Nanobody edits against an Aureimonas lysozyme inhibitor domain protein

The target was a C-type lysozyme inhibitor domain-containing protein from Aureimonas, possibly a single domain of it.

Target sequence: MKRVRKALAVLLASVGGAQADPLTLDLPGTPERMRFTYECSDGVARVVEYVNLPDNDLALVEAGSSRRLFVGVIAASGAKYAAGAQVWWSKGSEASLLDVTKGDAPIAECQQSRKGSRG

Starting nanobody (VHH) sequence: QVQLVETGGGLVQPGGSLRLSCTASGFTFHGRAMNWVRQAPGKGLEWLSGIGGRTDITYYADSVKGRFTISRDNAKNTLYLQMNSLQPDDTAVYFCAKEFAGAHASFGGTLDFHYWGQGTQVTVSS

Residues were numbered sequentially along each chain, not by an antibody scheme. All complexes were computer models, and every binding outcome was predicted from them rather than measured.

The site on the target combined a strand surface, including M34, F36, Y50 and N52, with several loops: an acidic one from L53 to D57, a mostly nonpolar one from V73 to G78, and a short one at G92 and S93. The starting binder met the acidic loop with CDR1 and CDR2, and laid CDR3 against the strands and the other two loops.

Step 1. The variant with T to F at position 28, in CDR1, was predicted to leave the binder about as able to bind the target. Binder T28 had hydrogen-bonded to target E32 through both backbone and side chain, and had rested against target P54. F28 kept only the P54 contact, which suggested that the E32 bonds were dispensable or offset by the ring. The starting design remained the best design so far.

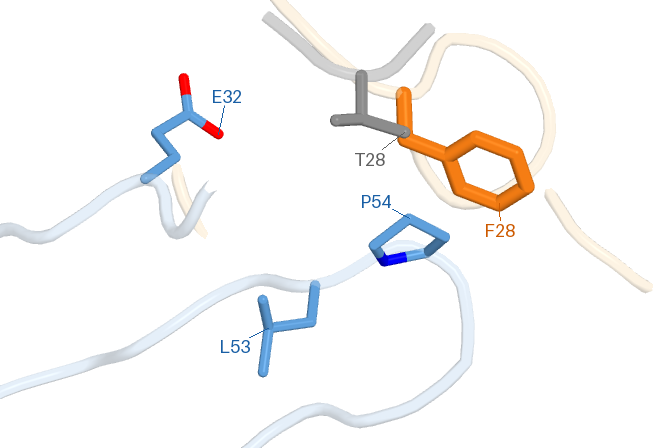
T to F at position 28, with the old side chain gray, the new one orange and target E32, L53 and P54 blue. Only one of the repeated predictions is pictured each time, with dashes for its possible hydrogen bonds; only those that persist from model to model count as bonds in the text.

Step 2. If F to P were made at position 100, in CDR3, the prediction was that binding would be compromised. Binder F100 had lain across target E32, R33, M34, Y50 and N52, with its backbone hydrogen-bonded to N52. The variant could not be placed reliably on the target. Proline has neither an aromatic face nor a backbone NH, so it probably fitted this strand surface poorly. F100 was kept.

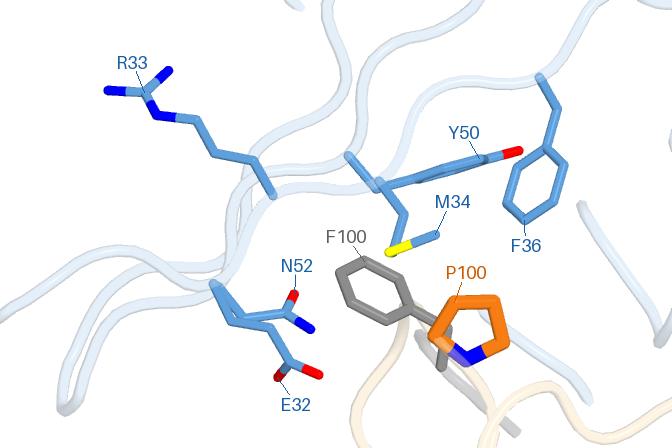
F to P at position 100, beside target M34, F36, Y50 and N52.

Step 3. Where D to L was made at position 112, in CDR3, predicted affinity slipped. Binder D112 had sat against target S93 and hydrogen-bonded to its backbone and side chain. The variant's model was too uncertain to read, but leucine's side chain cannot accept such bonds, a likely cause of the loss. The edit was dropped.

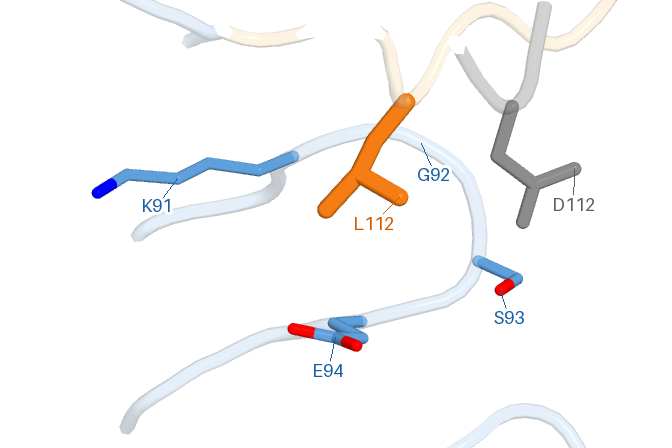
D to L at position 112, beside target K91, G92, S93 and E94.

Step 4. The variant with R to G at position 54, in CDR2, was expected to be less able to bind. Binder R54 had formed a salt bridge with target D57, leaned on D55 and hydrogen-bonded to the backbone of L53 and P54. No dependable complex emerged with glycine, presumably because no side chain remained here to grip the acidic loop. R54 stayed.

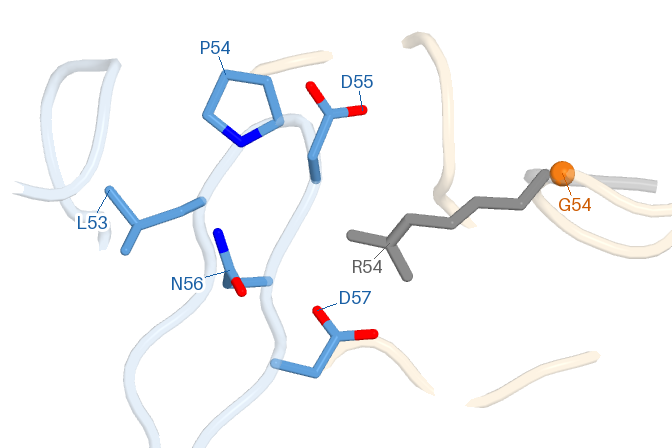
R to G at position 54, with the variant laid onto the earlier design's pose, beside target L53 through D57.

Step 5. If F to H were made at position 107, in CDR3, modelled binding would be largely untouched. Both rings only grazed target A76 and S77, so exchanging one for the other apparently altered little at the interface. The edit was not carried forward.

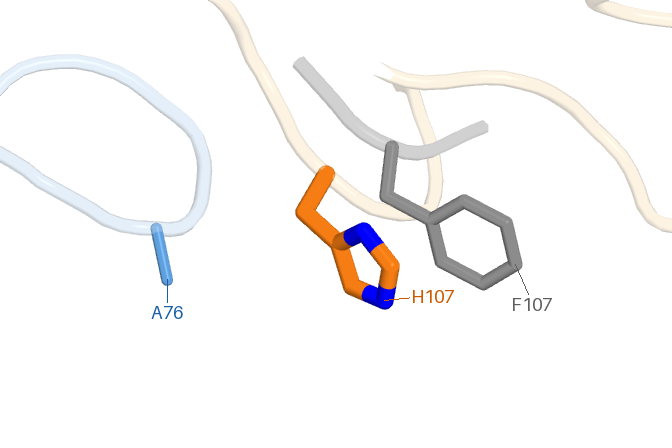
F to H at position 107, near target A76.

Step 6. Where H to L was made at position 104, in CDR3, computed affinity was roughly preserved. Binder H104 had rested on target I74 and A75, and leucine kept both while also reaching A76. This nonpolar loop seemed to accept an aliphatic side chain without rewarding it, and the starting design stood.

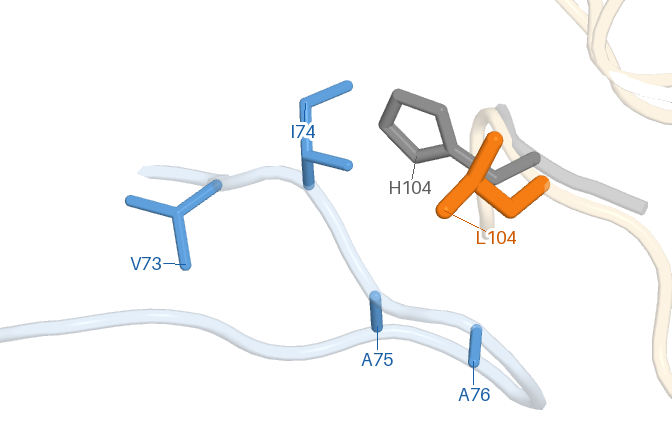
H to L at position 104, beside target V73, I74, A75 and A76.

Step 7. The variant with R to N at position 32, in CDR1, and F to L at position 107 was predicted to be less able to bind. Binder R32 had packed against and hydrogen-bonded to target N52 and formed a salt bridge with D57, whereas binder F107 had only skimmed target A76 and S77. The variant's placement was uncertain. Loss of the arginine was the likelier cause, but neither edit was tested alone. Both were dropped.

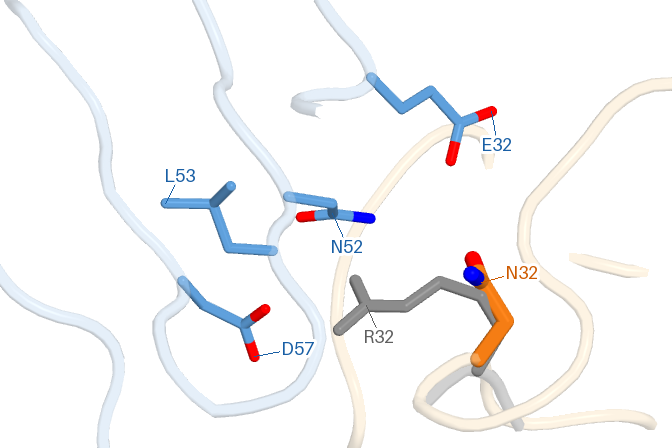
R to N at position 32, beside target E32, N52, L53 and D57.

Step 8. If A to D were made at position 101, in CDR3, binding would be expected to suffer. The methyl group of binder A101 had nestled against target Y50, and aspartate gave no trustworthy arrangement. A larger, charged group was plausibly costly to bury against that ring. A101 was retained.

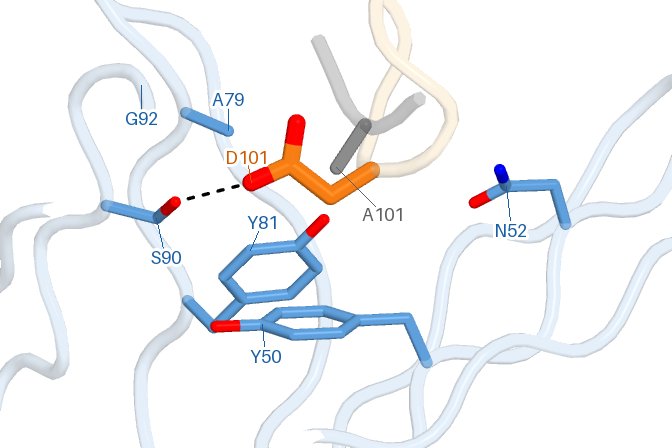
A to D at position 101, among target Y50, N52, A79, Y81, S90 and G92.

Step 9. Where H to Y was made at position 104, predicted affinity climbed. The side chain's contacts moved from target I74 and A75 to V73 and I74. Since leucine had brought no gain, the reach and shape of the larger ring probably mattered more than hydrophobicity alone. This variant became the best design so far, and Y104 was carried forward.

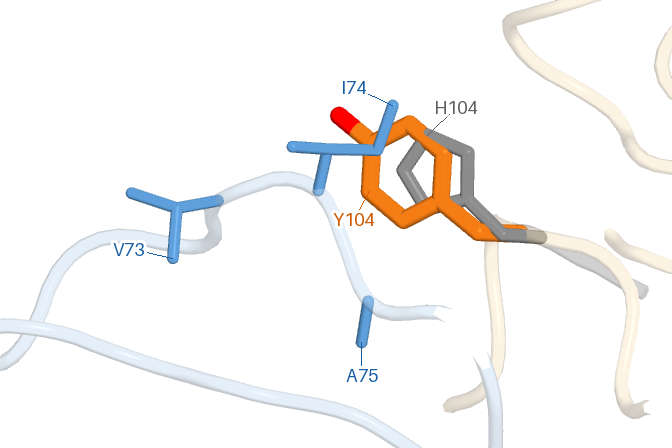
H to Y at position 104, beside target V73, I74 and A75.

Step 10. The variant with D to N at position 112 was predicted to be far less able to bind than the best design so far. Binder D112 had lain against target G92 and hydrogen-bonded to the backbone and side chain of S93. Asparagine yielded no reliable complex despite its similar size. Together with the leucine result, this implied that the loop favored a carboxylate, whose oxygens can both accept hydrogen bonds. D112 stayed.

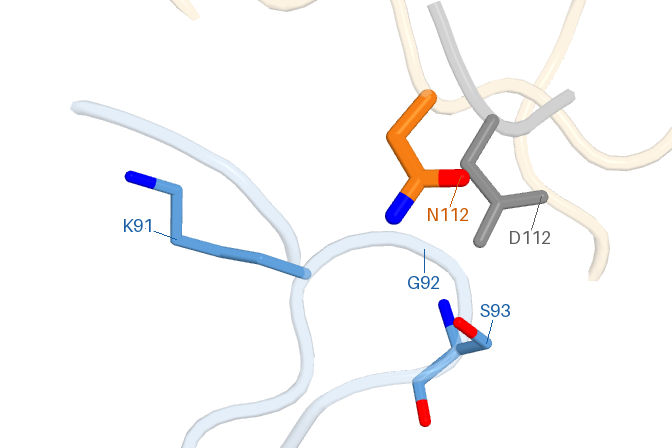
D to N at position 112, beside target K91, G92 and S93.

Step 11. If F to R were made at position 100, predicted binding would be severely compromised. Binder F100 had still covered the strand patch around target M34 and Y50, and the arginine variant found no convincing position on the target. A flexible, charged side chain was probably a poor substitute for a ring on this partly nonpolar surface, even with target E32 nearby. The edit was dropped.

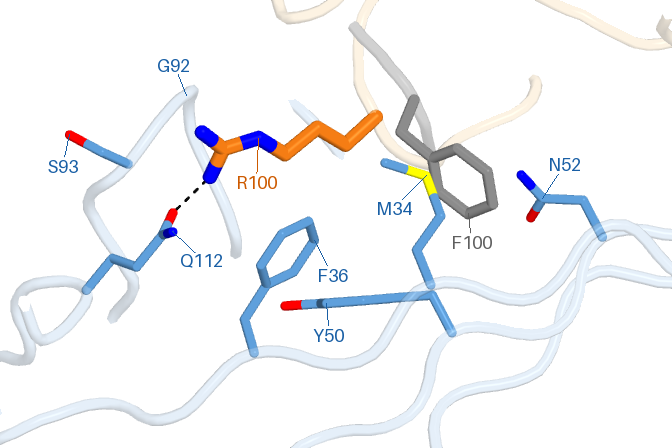
F to R at position 100, with target M34, F36, Y50 and N52 among the residues drawn.

Step 12. Where F to N was made at position 27, in CDR1, computed affinity slipped. Binder F27 had only brushed target E32. N27 hydrogen-bonded to the backbone of target T30, and binder T28 gained packing against target E32, so the contacts did not explain the decline. The phenylalanine may have supported the shape of CDR1 from within the nanobody. F27 was kept.

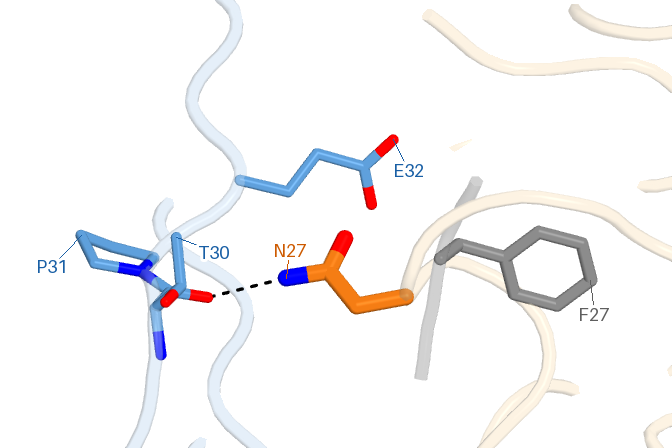
F to N at position 27, beside target T30, P31 and E32.

Step 13. The variant with R to N at position 54 was expected to be less able to bind. Binder R54 had engaged target L53, P54, D55 and D57, while the asparagine variant could not be positioned with confidence. As with glycine, the likely shortfall was length and positive charge, which a short neutral amide could not supply. R54 again stayed.

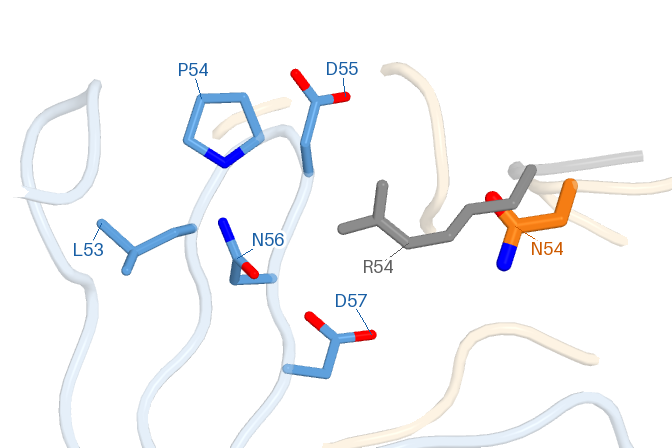
R to N at position 54, beside target L53 through D57.

Step 14. If F to W were made at position 100, modelled binding would be about unchanged. Tryptophan kept the packing against target E32, R33, M34 and Y50 and the backbone hydrogen bond to N52, though it no longer lay against N52. Binder R54 also gained a salt bridge with target D55. Set beside proline and arginine, this suggested that an aromatic ring was the useful feature. With no clear gain, F100 remained.

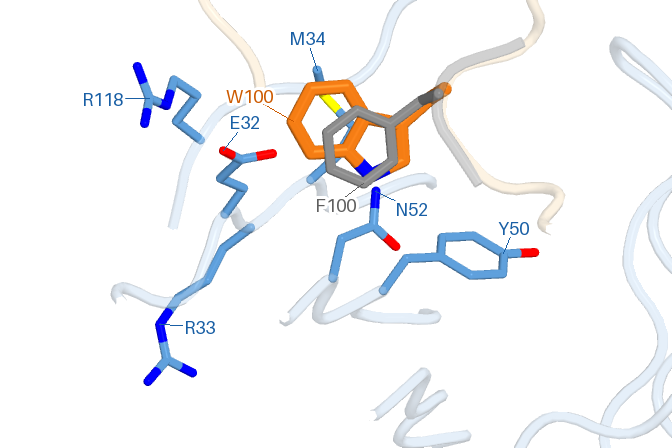
F to W at position 100, beside target E32, R33, M34, Y50, N52 and R118.

Step 15. Where H to R at position 30, in CDR1, and Y to F at position 115, in CDR3, were made together, predicted affinity climbed. Binder H30 had scarcely reached target P54, but R30 lay against it and formed a salt bridge with D55. Position 115 only grazed target M34 with either ring. The new charge pair was the more evident explanation, although the edits were never separated. Both entered the best design so far.

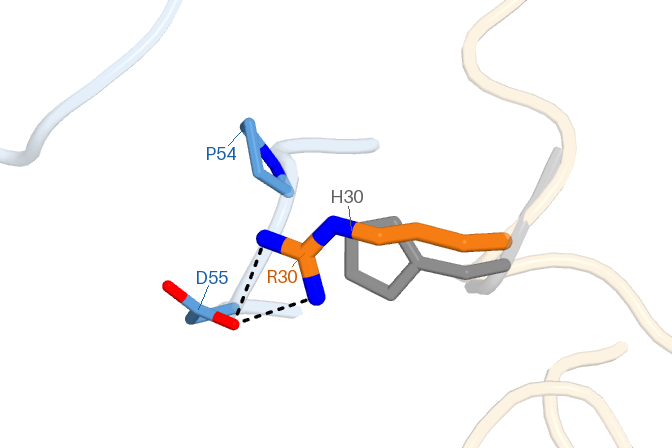
H to R at position 30, beside target P54 and D55.

Step 16. The variant with F to P at position 107 was predicted to be better able to bind. By this stage binder F107 had rested on target A76 and shared a backbone hydrogen bond with it, whereas P107 only skimmed A76 and S77. Elsewhere, binder A103 gained a backbone-to-backbone bond with target G78, binder F100 reached target F36, and binder E99 settled against target G92. Binder T28 lost its hydrogen bonds to target E32, and binder Y104 left target V73. Proline restricts the backbone, so it may have helped by reshaping CDR3. P107 was carried forward.

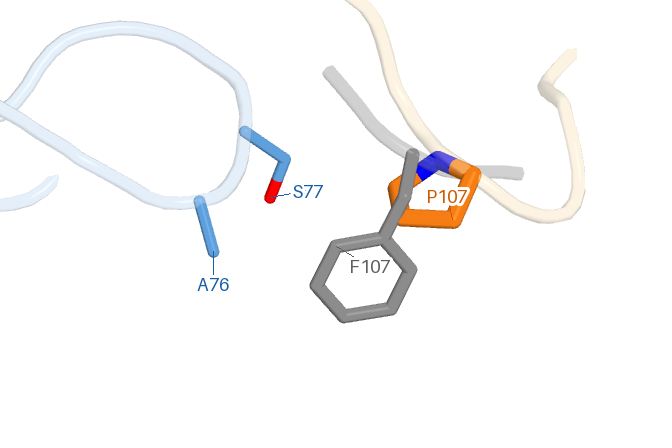
F to P at position 107, near target A76 and S77.

Step 17. If R to Q at position 30 and H to F at position 114, in CDR3, were made together, predicted binding would be badly compromised. Binder R30 had held target P54 and D55. Binder H114 had packed against target F36 and G92 and hydrogen-bonded to Q112 and the G92 backbone. Neither replacement kept a stable contact, and the binder shifted: its R54 lost the bond to target L53 and the packing on D55, and its E99 lost the bond to target G92. The missing charge, the missing ring nitrogens or both could have been responsible. Neither edit was kept.

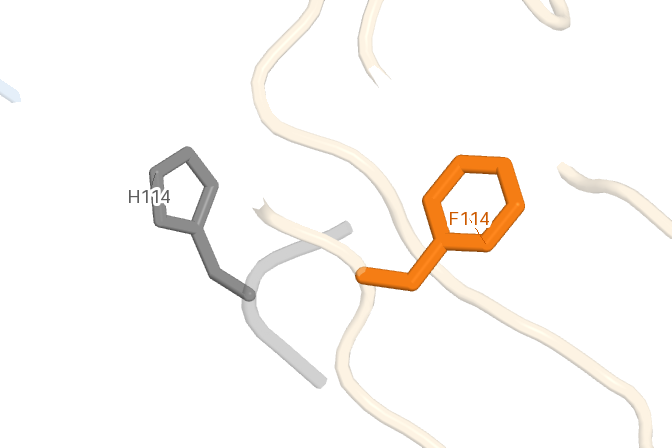
H to F at position 114, with the old binder laid onto the new pose and no target residue close enough to be drawn.

The best design overall came from step 16 and was predicted to bind far better than the start. It carried H to R at position 30, H to Y at position 104, F to P at position 107 and Y to F at position 115.

Final sequence: QVQLVETGGGLVQPGGSLRLSCTASGFTFRGRAMNWVRQAPGKGLEWLSGIGGRTDITYYADSVKGRFTISRDNAKNTLYLQMNSLQPDDTAVYFCAKEFAGAYASPGGTLDFHFWGQGTQVTVSS

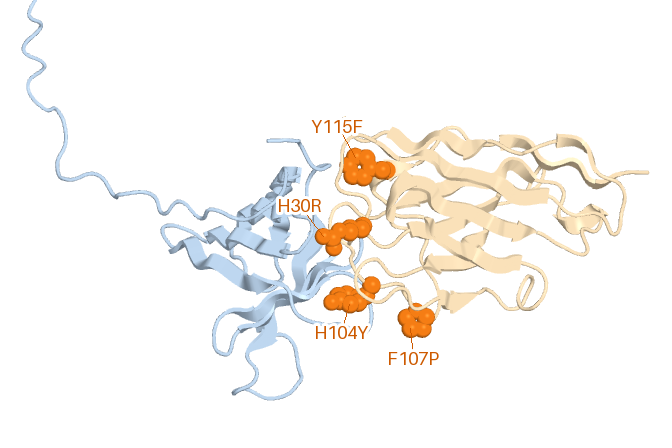
The whole final complex, with the target pale blue, the binder pale orange and the side chains that differ from the start as orange spheres.

At the target's acidic loop, the predictions favored long, positive side chains: binder R32 and R54 paired with target D57, and binder R30 with target D55, though only position 54 was tested alone. On the strands they favored an aromatic F or W at binder position 100, over target M34 and Y50, with a small A101 beside it. Around target G92 and S93 they favored the carboxylate of binder D112, accompanied by hydrogen bonds from binder E99 and H114. Along the target's V73 to G78 loop they favored tyrosine at binder position 104 and proline at 107, the latter probably for loop shape.

The predictions argued against shortening and neutralizing the binder's arginines, placing proline or arginine at 100, putting an acid at 101, or replacing D112 even with its amide. They also argued against asparagine at 27, although the phenylalanine there had hardly touched the target.